A helical face carrying an exposed tryptophan, with methionine and tyrosine close by, offers a binder a good nonpolar foothold, but acidic, basic and amide side chains crowd around it. A binder has to cover the greasy surface while giving the charged groups suitable partners. The target here is the RNA polymerase sigma-70 region 4 domain-containing protein from Solibaculum mannosilyticum, and the binder is a nanobody, a single antibody domain that reaches its target mainly through three loops, CDR1, CDR2 and CDR3. Every structure and every outcome below is computed; none has been tested at the bench, so whether any of these designs binds is unknown.

Target sequence: MTAKEYLSRYLVAKREIDILLDQRQQLWEMMTKVTPTLQADRVQGGKPGKTEEIRAMYSDLENEIFERYKKMADLMLEVKHAIYGVQNDAQRRVLEYRYINGMTFEKIAVKTDYSWRQVCRIHGKALQKIKMS
Starting nanobody sequence: QVQLVESGGGLVQAGDSLRLSCAASGLNFSTAAMGWFRQAPGREREFVASIFPGGYIRYGTDSVKGRFAISRDNAKNTMYLQMNSLKPEDTAVYYCAAIGYDSGGRVQLYWGQGTQVTVSS

Here is the predicted structure of the unmutated complex.
């Protein structure tokens, strides 16, 4: 695993959660496609209906999202710990902007008042200082 | 006996604002997903806005986004829909909906009775 891959794990996890949140929204909307006045009967015709399947999927997805948030929090701490082991202030700041705050190199350049090329150079040197184990 | 009671509807002029409220009882409001839907006569029910615990918000269409704002007050067990710059096309019955868990741990969907919003030109 490269230092870049190692440091990316927090934001990758965060993006994966965003996908699941969108899926939960879709299940919510699917559950609401019945008429607003009739929710008394859960099953018609003796077979579990589509609504019960969607409700089960929603519940399962909520559990998955909860577990993913816990994992993301652990990854954030691991990635922050690795970044804070870098002694050079500029290198540490660039890594934090990139891998914690999720900034593009262009935005980091504006934020730091460095050129884009300087940000890329600092980033490359900073990756060489990362201790992954 | 989950109950959702909408209020705040009425007759207004185009360009006016209204604030709808949905008071909830009989469910754990702090963990409930809440939303607004609307239905105009002869049309299918349309998703307007939703808000989850933790503040994840979605709006149904671009024409609603930027004019309507959903919020919740967990201390009052109430969800709100602030509707600004109302248009005749917003005329509908507005329904509150909630997803909660019953005593058996099952996900349940609850609906209010609706409140009429009428926007005249």
């Amino acid at each position: 695993m490269t230092a870049k891959e190692y440091l990316s794990r927090y934001l990758v996890a965060k993006r994966e959660i965003d996908i699941l949140l969108d899926q939960r929204q879709q299940l919510w909307e699917m559950m609401t496609k019945v008429t607003p006045t009739l929710q008394a009967d859960r099953v018609q015709g003796g077979k579990p209906g589509k609504t019960e399947e969607i409700r089960a999927m929603y519940s399962d997805l909520e559990n998955e999202i909860f577990e993913r948030y816990k994992k993301m929090a652990d990854l954030m701490l691991e990635v922050k710990h690795a970044i804070y082991g870098v002694q050079n202030d500029a290198q540490r700041r660039v890594l934090e902007y990139r891998y914690i705050n999720g900034m593009t190199f262009e935005k980091i350049a504006v934020k730091t008042d460095y050129s884009w090329r300087q940000v890329c150079r600092i980033h490359g040197k900073a990756l060489q200082k990362i201790k992954m184990s | 006996q989950v109950q959702l009671v909408e209020s705040g509807g009425g007759l207004v002029q185009a360009g006016d604002s209204l604030r709808l409220s949905c008071a909830a009882s009989g469910l754990n409001f702090s963990t409930a997903a809440m939303g607004w839907f609307r239905q105009a006569p002869g049309r299918e029910r349309e998703f307007v806005a939703s808000i989850f615990p933790g503040g994840y918000i979605r709006y149904g269409t671009d024409s609603v986004k930027g004019r309507f704002a959903i919020s919740r007050d967990n201390a009052k067990n109430t969800m709100y829909l602030q509707m600004n710059s109302l248009k005749p096309e917003d005329t509908a019955v507005y329904y509150c909906a909630a997803i909660g868990y019953d005593s058996g741990g099952r996900v349940q969907l609850y609906w209010g009775q609706g409140t009429q919003v009428t926007v005249s030109s």

Residues are numbered sequentially along each chain, so nanobody positions do not follow an antibody numbering scheme.

In the starting model, target W28 is the hub. Binder F37 and F47 from the framework, S50 and F52 from CDR2, and A97 and I99 from CDR3 all pack against it. Around this core, binder R58 forms a salt bridge with target D22, Y56 hydrogen-bonds to the same D22, S50 hydrogen-bonds to Q25, Y101 to E62 and Q108 to R55. Binder V107 lies against R55, Y58 and S59. This design is the first reference; each step modifies the reference of the moment, which is replaced only when a variant is predicted to be better.

Step 1 combines F52P, Y56F and A97G. In CDR2, F52 packs on target R24, W28 and Y58, while Y56 packs on L21 and hydrogen-bonds to D22. In CDR3, A97 rests on W28. Mutant: F52P/Y56F/A97G; predicted classification: strongly affinity-reducing. The reference stays. The model gives no reliable placement for the variant, so its new contacts cannot be read. A likely contributor is the loss of the aromatic ring at 52, which proline cannot replace, although three changes arrive together.

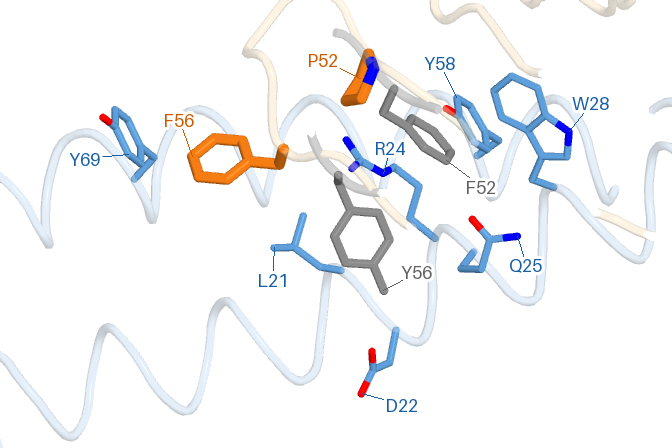
Close-up of Y56F and F52P, with the old side chains gray, the new ones orange, and target residues L21, D22, R24, Q25, W28, Y58 and Y69 blue. Each close-up shows one of several predicted models, with close polar atoms joined by dashes; some don't hold up in repeat predictions, and the text doesn't count them.

Step 2 pairs S50R in CDR2 with I99L in CDR3. S50 hydrogen-bonds to target Q25 and packs on W28; I99 packs on W28, M31 and Y58. Here's the takeaway for S50R/I99L: predicted binding holds about steady, and the reference is kept. R50 retains both of the serine's contacts, and L99 retains all three of the isoleucine's. Elsewhere there is some exchange: binder Y56 hydrogen-bonds to Y69 instead of D22, F47 trades E29 for W28, A33 gains W28, and L109 leaves M31. Leucine and isoleucine are similar in size and greasiness, which probably explains why the contacts at 99 survive.

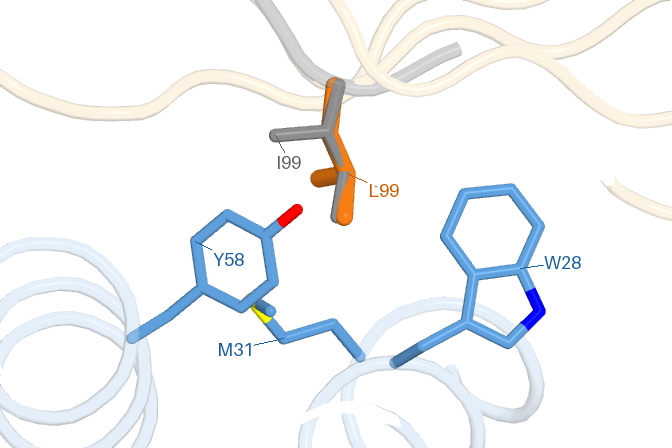
Close-up of I99L with target residues W28, M31 and Y58.

Step 3 joins G35L in CDR1 to V107P in CDR3. G35 only grazes target W28, whereas V107 packs on R55, Y58 and S59. Here G35L/V107P lowers predicted binding by a large margin, and the reference is unchanged. No trustworthy pose emerges, so the fate of either contact is unknown. One plausible reason is bulk: leucine puts a sizeable side chain where glycine has none. The pair does not show which change matters more.

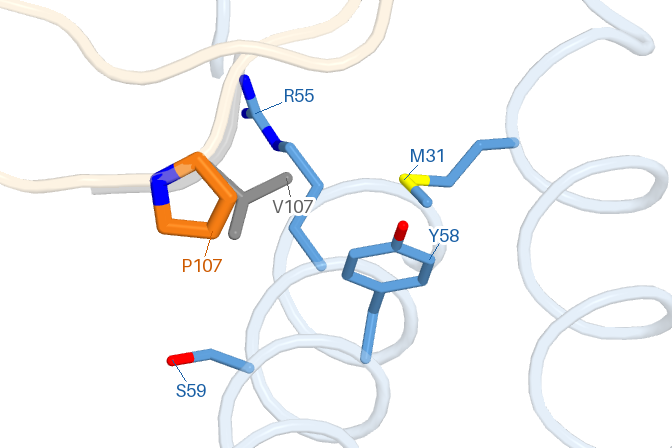
Close-up of V107P, with the variant laid onto the earlier design's pose, and target residues M31, R55, Y58 and S59.

Step 4 brings together Y56H in CDR2 and I99V in CDR3. Y56 packs on target L21 and hydrogen-bonds to D22; I99 packs on W28, M31 and Y58. Once Y56H/I99V is in the sequence, predicted affinity is higher, and this variant becomes the new reference. H56 keeps L21 but gives up the bond to D22, while V99 holds all three of its predecessor's contacts. Binder A33 and F47 now also pack on W28. Valine is smaller than isoleucine yet still nonpolar, so it may suit this greasy contact with less crowding; the share owed to H56 is not separable.

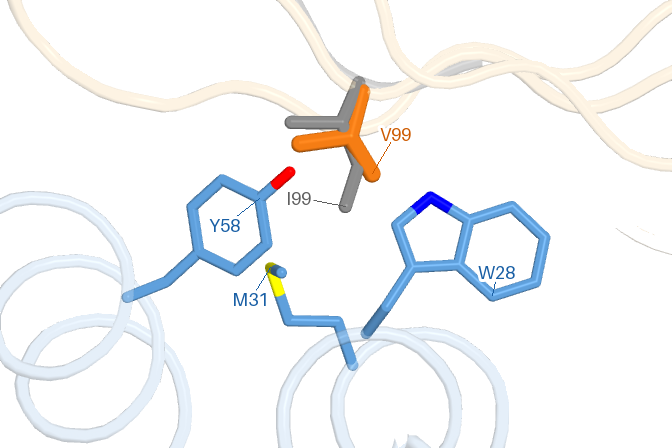
Close-up of I99V with target residues W28, M31 and Y58.

Step 5 applies R58I in CDR2 and L109F in CDR3 to the new reference. R58 forms the salt bridge with target D22 and packs on Q25; L109 packs on T32. From what the model says, R58I/L109F likely diminishes binding, and severely, so the reference stays. I58 still packs on Q25 but has no charge to offer D22. F109 reaches W28, M31 and R55, yet the pose shifts: binder F47 loses W28, F52 loses Y58 and V99 loses M31. The missing salt bridge is a likely part of the cost, though the larger ring at 109 may share the blame.

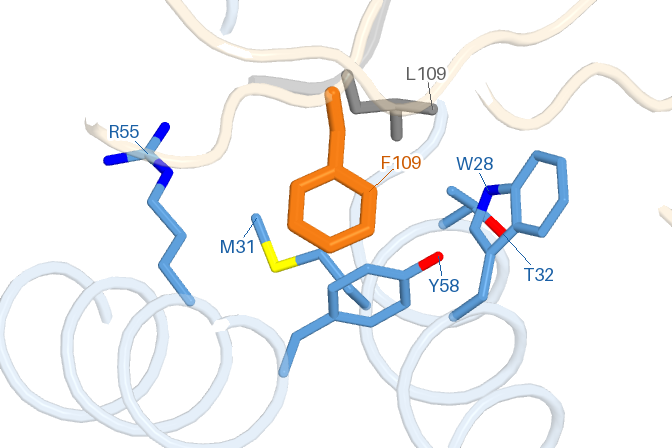
Close-up of L109F with target residues W28, M31, T32, R55 and Y58.

Step 6 couples F52H in CDR2 with Y101F in CDR3. F52 packs on target R24, W28 and Y58, and Y101 hydrogen-bonds to E62. It seems that the F52H/Y101F variant is predicted to bind the target far less strongly than the reference, which is retained. The new side chains have no dependable position. Phenylalanine lacks tyrosine's hydroxyl and so cannot replace the bond to E62, a probable but not isolated reason.

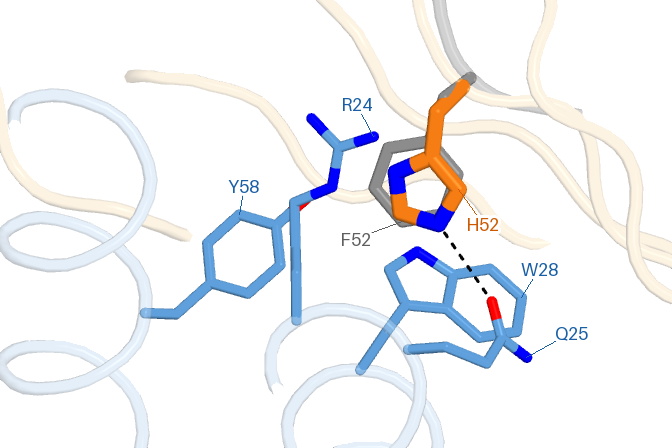
Close-up of F52H with target residues R24, Q25, W28 and Y58.

Step 7 returns to Y101, now as Y101N, along with V107L, both in CDR3. Y101 holds the hydrogen bond to target E62; V107 packs on M31, R55, Y58 and S59 in the current reference. Mutant: Y101N/V107L; predicted classification: strongly affinity-reducing. Nothing is carried forward, and the model settles on no clear new contacts. Asparagine is polar enough to hydrogen-bond, but it is shorter than tyrosine and may fall short of E62. The extra bulk of leucine at 107 could matter as well.

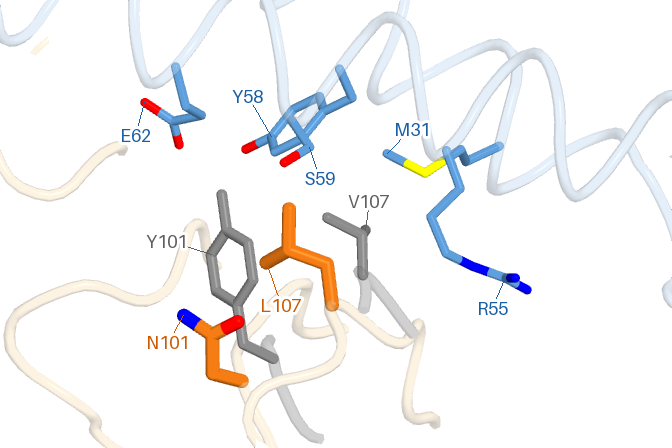
Close-up of V107L and Y101N with target residues M31, R55, Y58, S59 and E62.

Step 8 contains M34Y in CDR1, F52Y in CDR2 and V107D in CDR3. M34 makes only marginal contact with target W28; F52 packs on R24, W28 and Y58; V107 packs on M31, R55, Y58 and S59. Here's the takeaway for M34Y/F52Y/V107D: predicted binding deteriorates sharply, and the reference remains. With no well-defined pose, the contacts cannot assign the loss. Aspartate might attract R55, but its charge is poorly suited to the nonpolar contact that valine makes with M31, which is one possible reason.

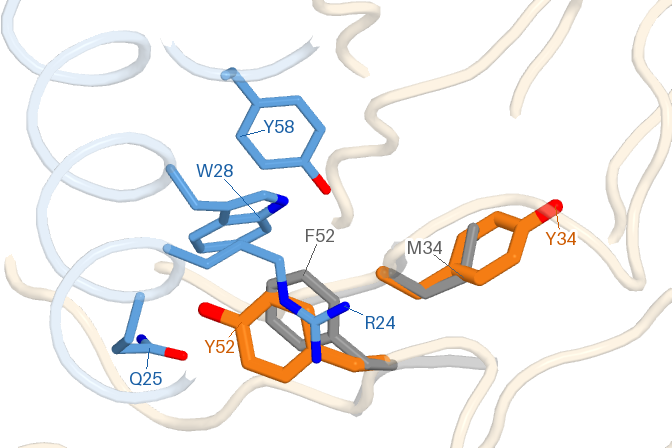
Close-up of F52Y and M34Y, with the variant laid onto the earlier design's pose, and target residues R24, Q25, W28 and Y58.

Step 9 places N28D and A33G in CDR1. N28 has no lasting contact with the target, while A33 packs on target W28. Here N28D/A33G raises predicted binding, and the variant becomes the reference. D28 still touches nothing steadily. G33 exchanges side-chain packing for a hydrogen bond from its own backbone to W28. Glycine's lack of a side chain may allow this closer approach, but the contacts do not reveal whether D28 also helps.

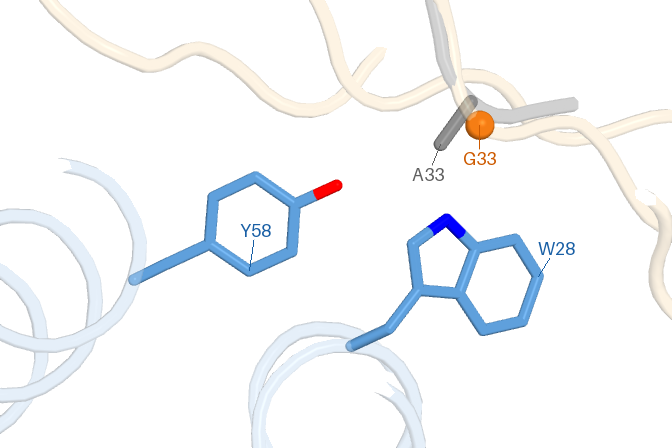
Close-up of A33G with target residues W28 and Y58.

Step 10 introduces G35D in CDR1, R58K in CDR2 and Y101L in CDR3. G35 lies at the edge of target W28, R58 pairs with D22 and packs on Q25, and Y101 hydrogen-bonds to E62. Once G35D/R58K/Y101L is in the sequence, predicted affinity is much lower; the reference holds. The variant cannot be placed with confidence. Lysine preserves the positive charge at 58, so charge alone does not account for the result. Leucine, however, cannot hydrogen-bond to E62, which probably contributes.

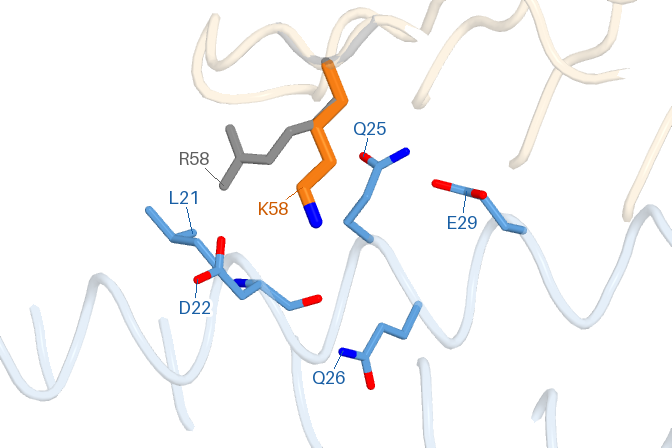
Close-up of R58K, with the variant laid onto the earlier design's pose, and target residues L21, D22, Q25, Q26 and E29.

Step 11 installs isoleucine three times, as G33I in CDR1, F52I in CDR2 and V107I in CDR3. G33 gives its backbone hydrogen bond to target W28; F52 packs on R24, W28 and Y58; V107 packs on M31, R55, Y58 and S59. From what the model says, G33I/F52I/V107I likely diminishes binding by a wide margin, so the reference is kept. No new contact can be stated with assurance. All three residues are nonpolar, which makes size and shape likelier culprits than polarity.

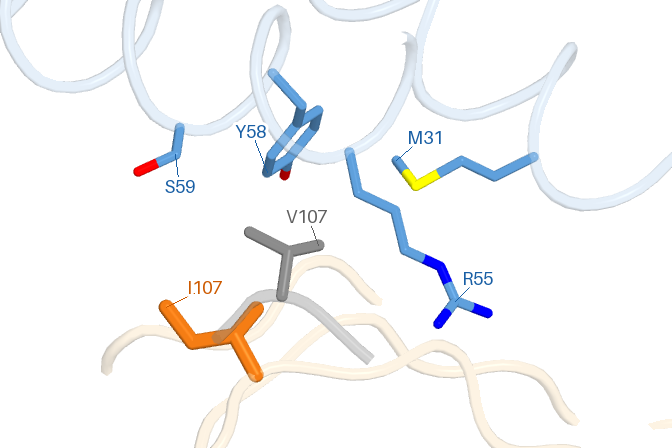
Close-up of V107I, with the variant laid onto the earlier design's pose, and target residues M31, R55, Y58 and S59.

Step 12 makes two changes in CDR3, R106K and L109I. R106 has no steady partner on the target, and L109 packs on target T32. It seems that the R106K/L109I variant is predicted to bind the target about as strongly as the reference, which therefore stays. K106 remains without a steady contact, and I109 moves from T32 to M31 and R55. Each change is conservative, one keeping the charge and the other the greasy character, which fits the small effect.

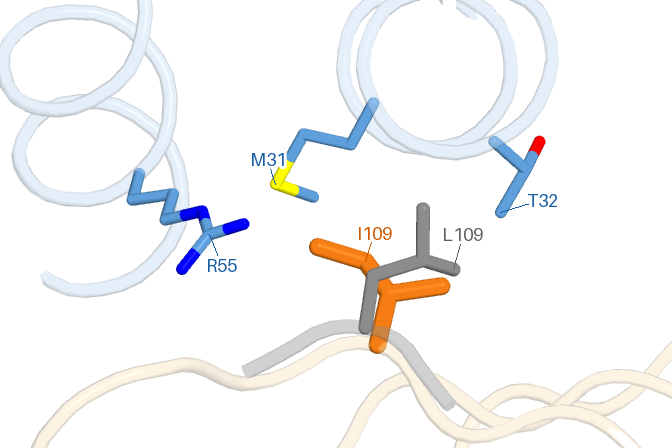
Close-up of L109I with target residues M31, T32 and R55.

Step 13 sets G35Y in CDR1 beside V107T in CDR3. G35 barely meets target W28, and V107 packs on M31, R55, Y58 and S59. Mutant: G35Y/V107T; predicted classification: affinity-reducing. The reference is retained. The nanobody adopts a different pose, in which Y35 packs on M57 and T107 on Q23 and Q26, so V107's former contacts are gone. The large ring in place of glycine may be what disfavors the original arrangement, but threonine's polarity could also play a part.

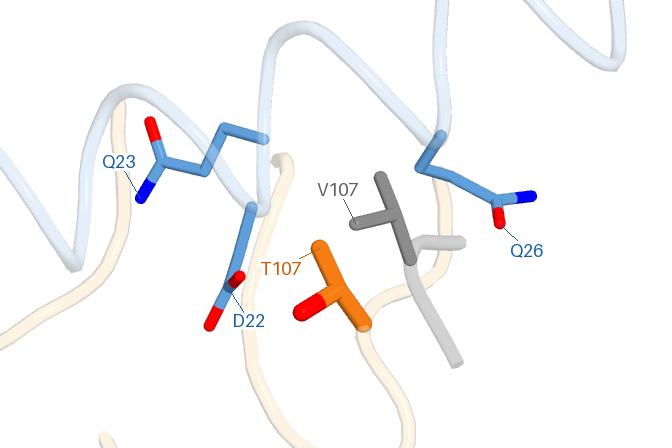
Close-up of V107T, with the old binder laid onto the new pose, and target residues D22, Q23 and Q26.

Step 14 unites T31R in CDR1 with V107A and L109A in CDR3. T31 has no steady contact; V107 packs on target M31, R55, Y58 and S59; L109 packs on T32. Here's the takeaway for T31R/V107A/L109A: predicted binding improves, and the variant becomes the reference. R31 still finds no steady partner. A107 keeps only Y58, and A109 packs on M31 in place of T32. Meanwhile binder A97 gains W28 and T32, and Y101 adds packing on E62. The smaller alanines may let the loop settle closer, though the contribution of R31 is unexplained.

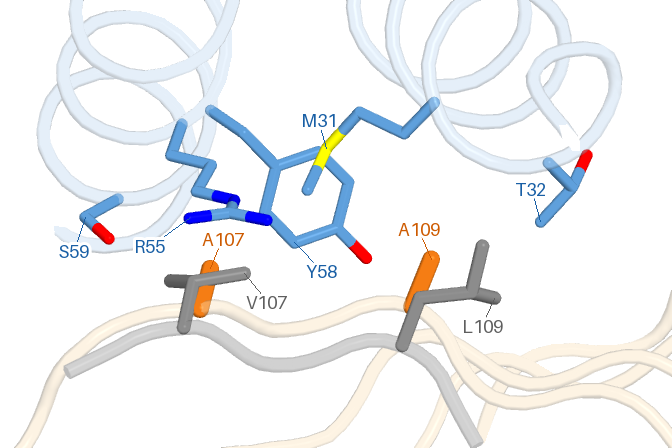
Close-up of V107A and L109A with target residues M31, T32, R55, Y58 and S59.

Step 15 tests F52L in CDR2 with V99R and A107V in CDR3, the last restoring an earlier residue. F52 now packs on target R24 and W28, V99 on W28, M31 and Y58, and A107 on Y58. Here F52L/V99R/A107V lowers predicted binding greatly, and the reference stands. The model offers no firm pose. Arginine brings a charge into the nonpolar company of W28 and M31, a likely though unisolated cause.

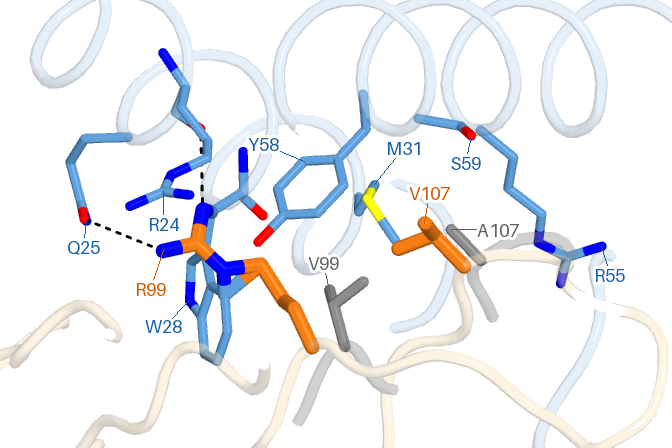
Close-up of V99R and A107V with target residues R24, Q25, W28, M31, R55, Y58 and S59.

Step 16 comprises R58T in CDR2 and A98E in CDR3. R58 holds the salt bridge with target D22 and packs on Q25; A98 comes only lightly against W28 and T32. Once R58T/A98E is in the sequence, predicted affinity is far lower, and the reference does not change. The new contacts are unresolved. Threonine has no charge with which to pair D22, the simplest partial explanation, while the larger, charged E98 may add to the loss.

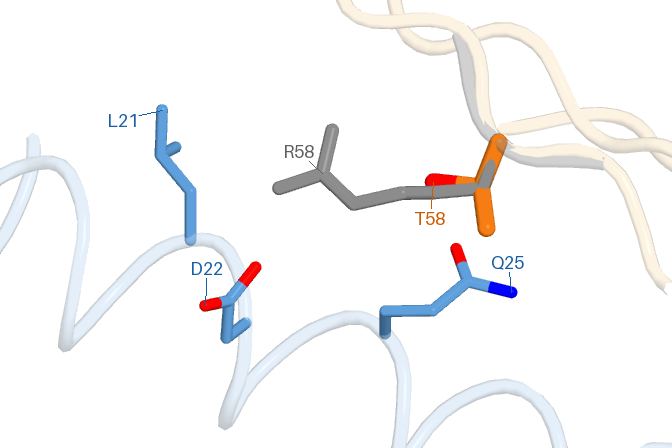
Close-up of R58T, with the variant laid onto the earlier design's pose, and target residues L21, D22 and Q25.

Step 17 links V99F and Q108G, both in CDR3. V99 packs on target W28, M31 and Y58; Q108 hydrogen-bonds to R55. From what the model says, V99F/Q108G likely diminishes binding heavily, leaving the reference in place. No believable set of contacts replaces the old one. Glycine has no side chain to bond with R55, which may explain part of the drop; the bulk of F99 is another candidate.

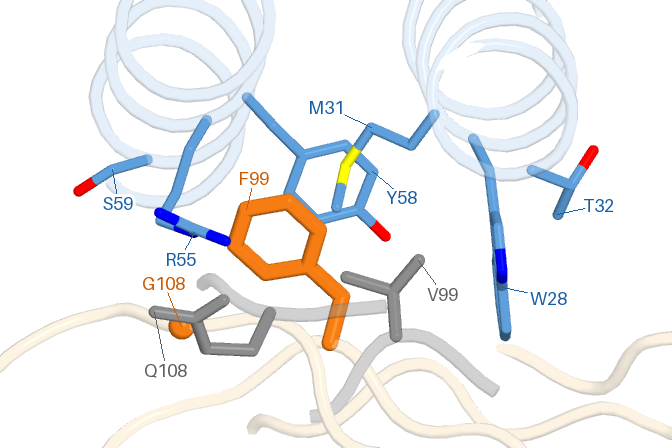
Close-up of V99F and Q108G with target residues W28, M31, T32, R55, Y58 and S59.

The best design overall is thus the variant from step 14, which carries N28D, T31R, A33G, Y56H, I99V, V107A and L109A relative to the start. It is predicted to be far better than the starting nanobody, with moderate confidence in its interface.

Best design sequence: QVQLVESGGGLVQAGDSLRLSCAASGLDFSRAGMGWFRQAPGREREFVASIFPGGHIRYGTDSVKGRFAISRDNAKNTMYLQMNSLKPEDTAVYYCAAVGYDSGGRAQAYWGQGTQVTVSS

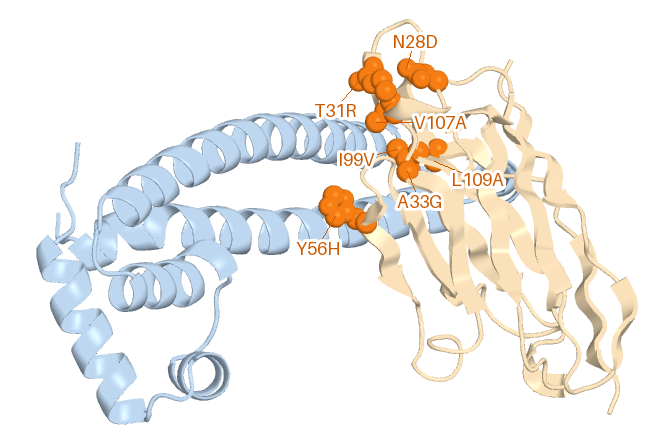
The whole final complex, with the target pale blue, the binder pale orange, and the side chains that differ from the start shown as orange spheres.

The predictions favor a binder that surrounds target W28 with nonpolar groups and answers the charges at the rim. Every step changes at least two residues, so these lessons describe patterns, not isolated effects. At binder position 52, phenylalanine is the safest choice: proline, histidine, tyrosine, isoleucine and leucine all appear only in variants with large predicted losses. Position 99 wants a modest nonpolar side chain against W28, M31 and Y58. Valine sits in the best design and leucine is tolerated in place of isoleucine, whereas arginine and phenylalanine occur in poor combinations.

At the rim, R58 is best kept for D22, since isoleucine, threonine and even lysine accompany large losses. Y101 is best kept for E62, and Q108 for R55, though Q108 is tested only once. S50 serves Q25 and W28 well, and arginine there appears acceptable. H56 packs on L21 and, in the best design, hydrogen-bonds to Y69.

Small residues suit the tight places. Glycine at 33 offers its backbone to W28, and glycine at 35 is best left alone, as leucine, aspartate and tyrosine all coincide with losses. Alanine at 107 and 109 belongs to the best design; at 107, larger or more polar replacements and proline fare poorly, while 109 accepts isoleucine but not clearly phenylalanine. What to avoid, then, is bulk near these small residues, charge against the W28 and M31 surface, and loss of the polar partners for D22 and E62. One weakness remains: binder R106 lies near target R55, a like-charge pairing that lysine would not relieve. The benefit, if any, of D28 and R31 stays open, because neither makes a steady contact.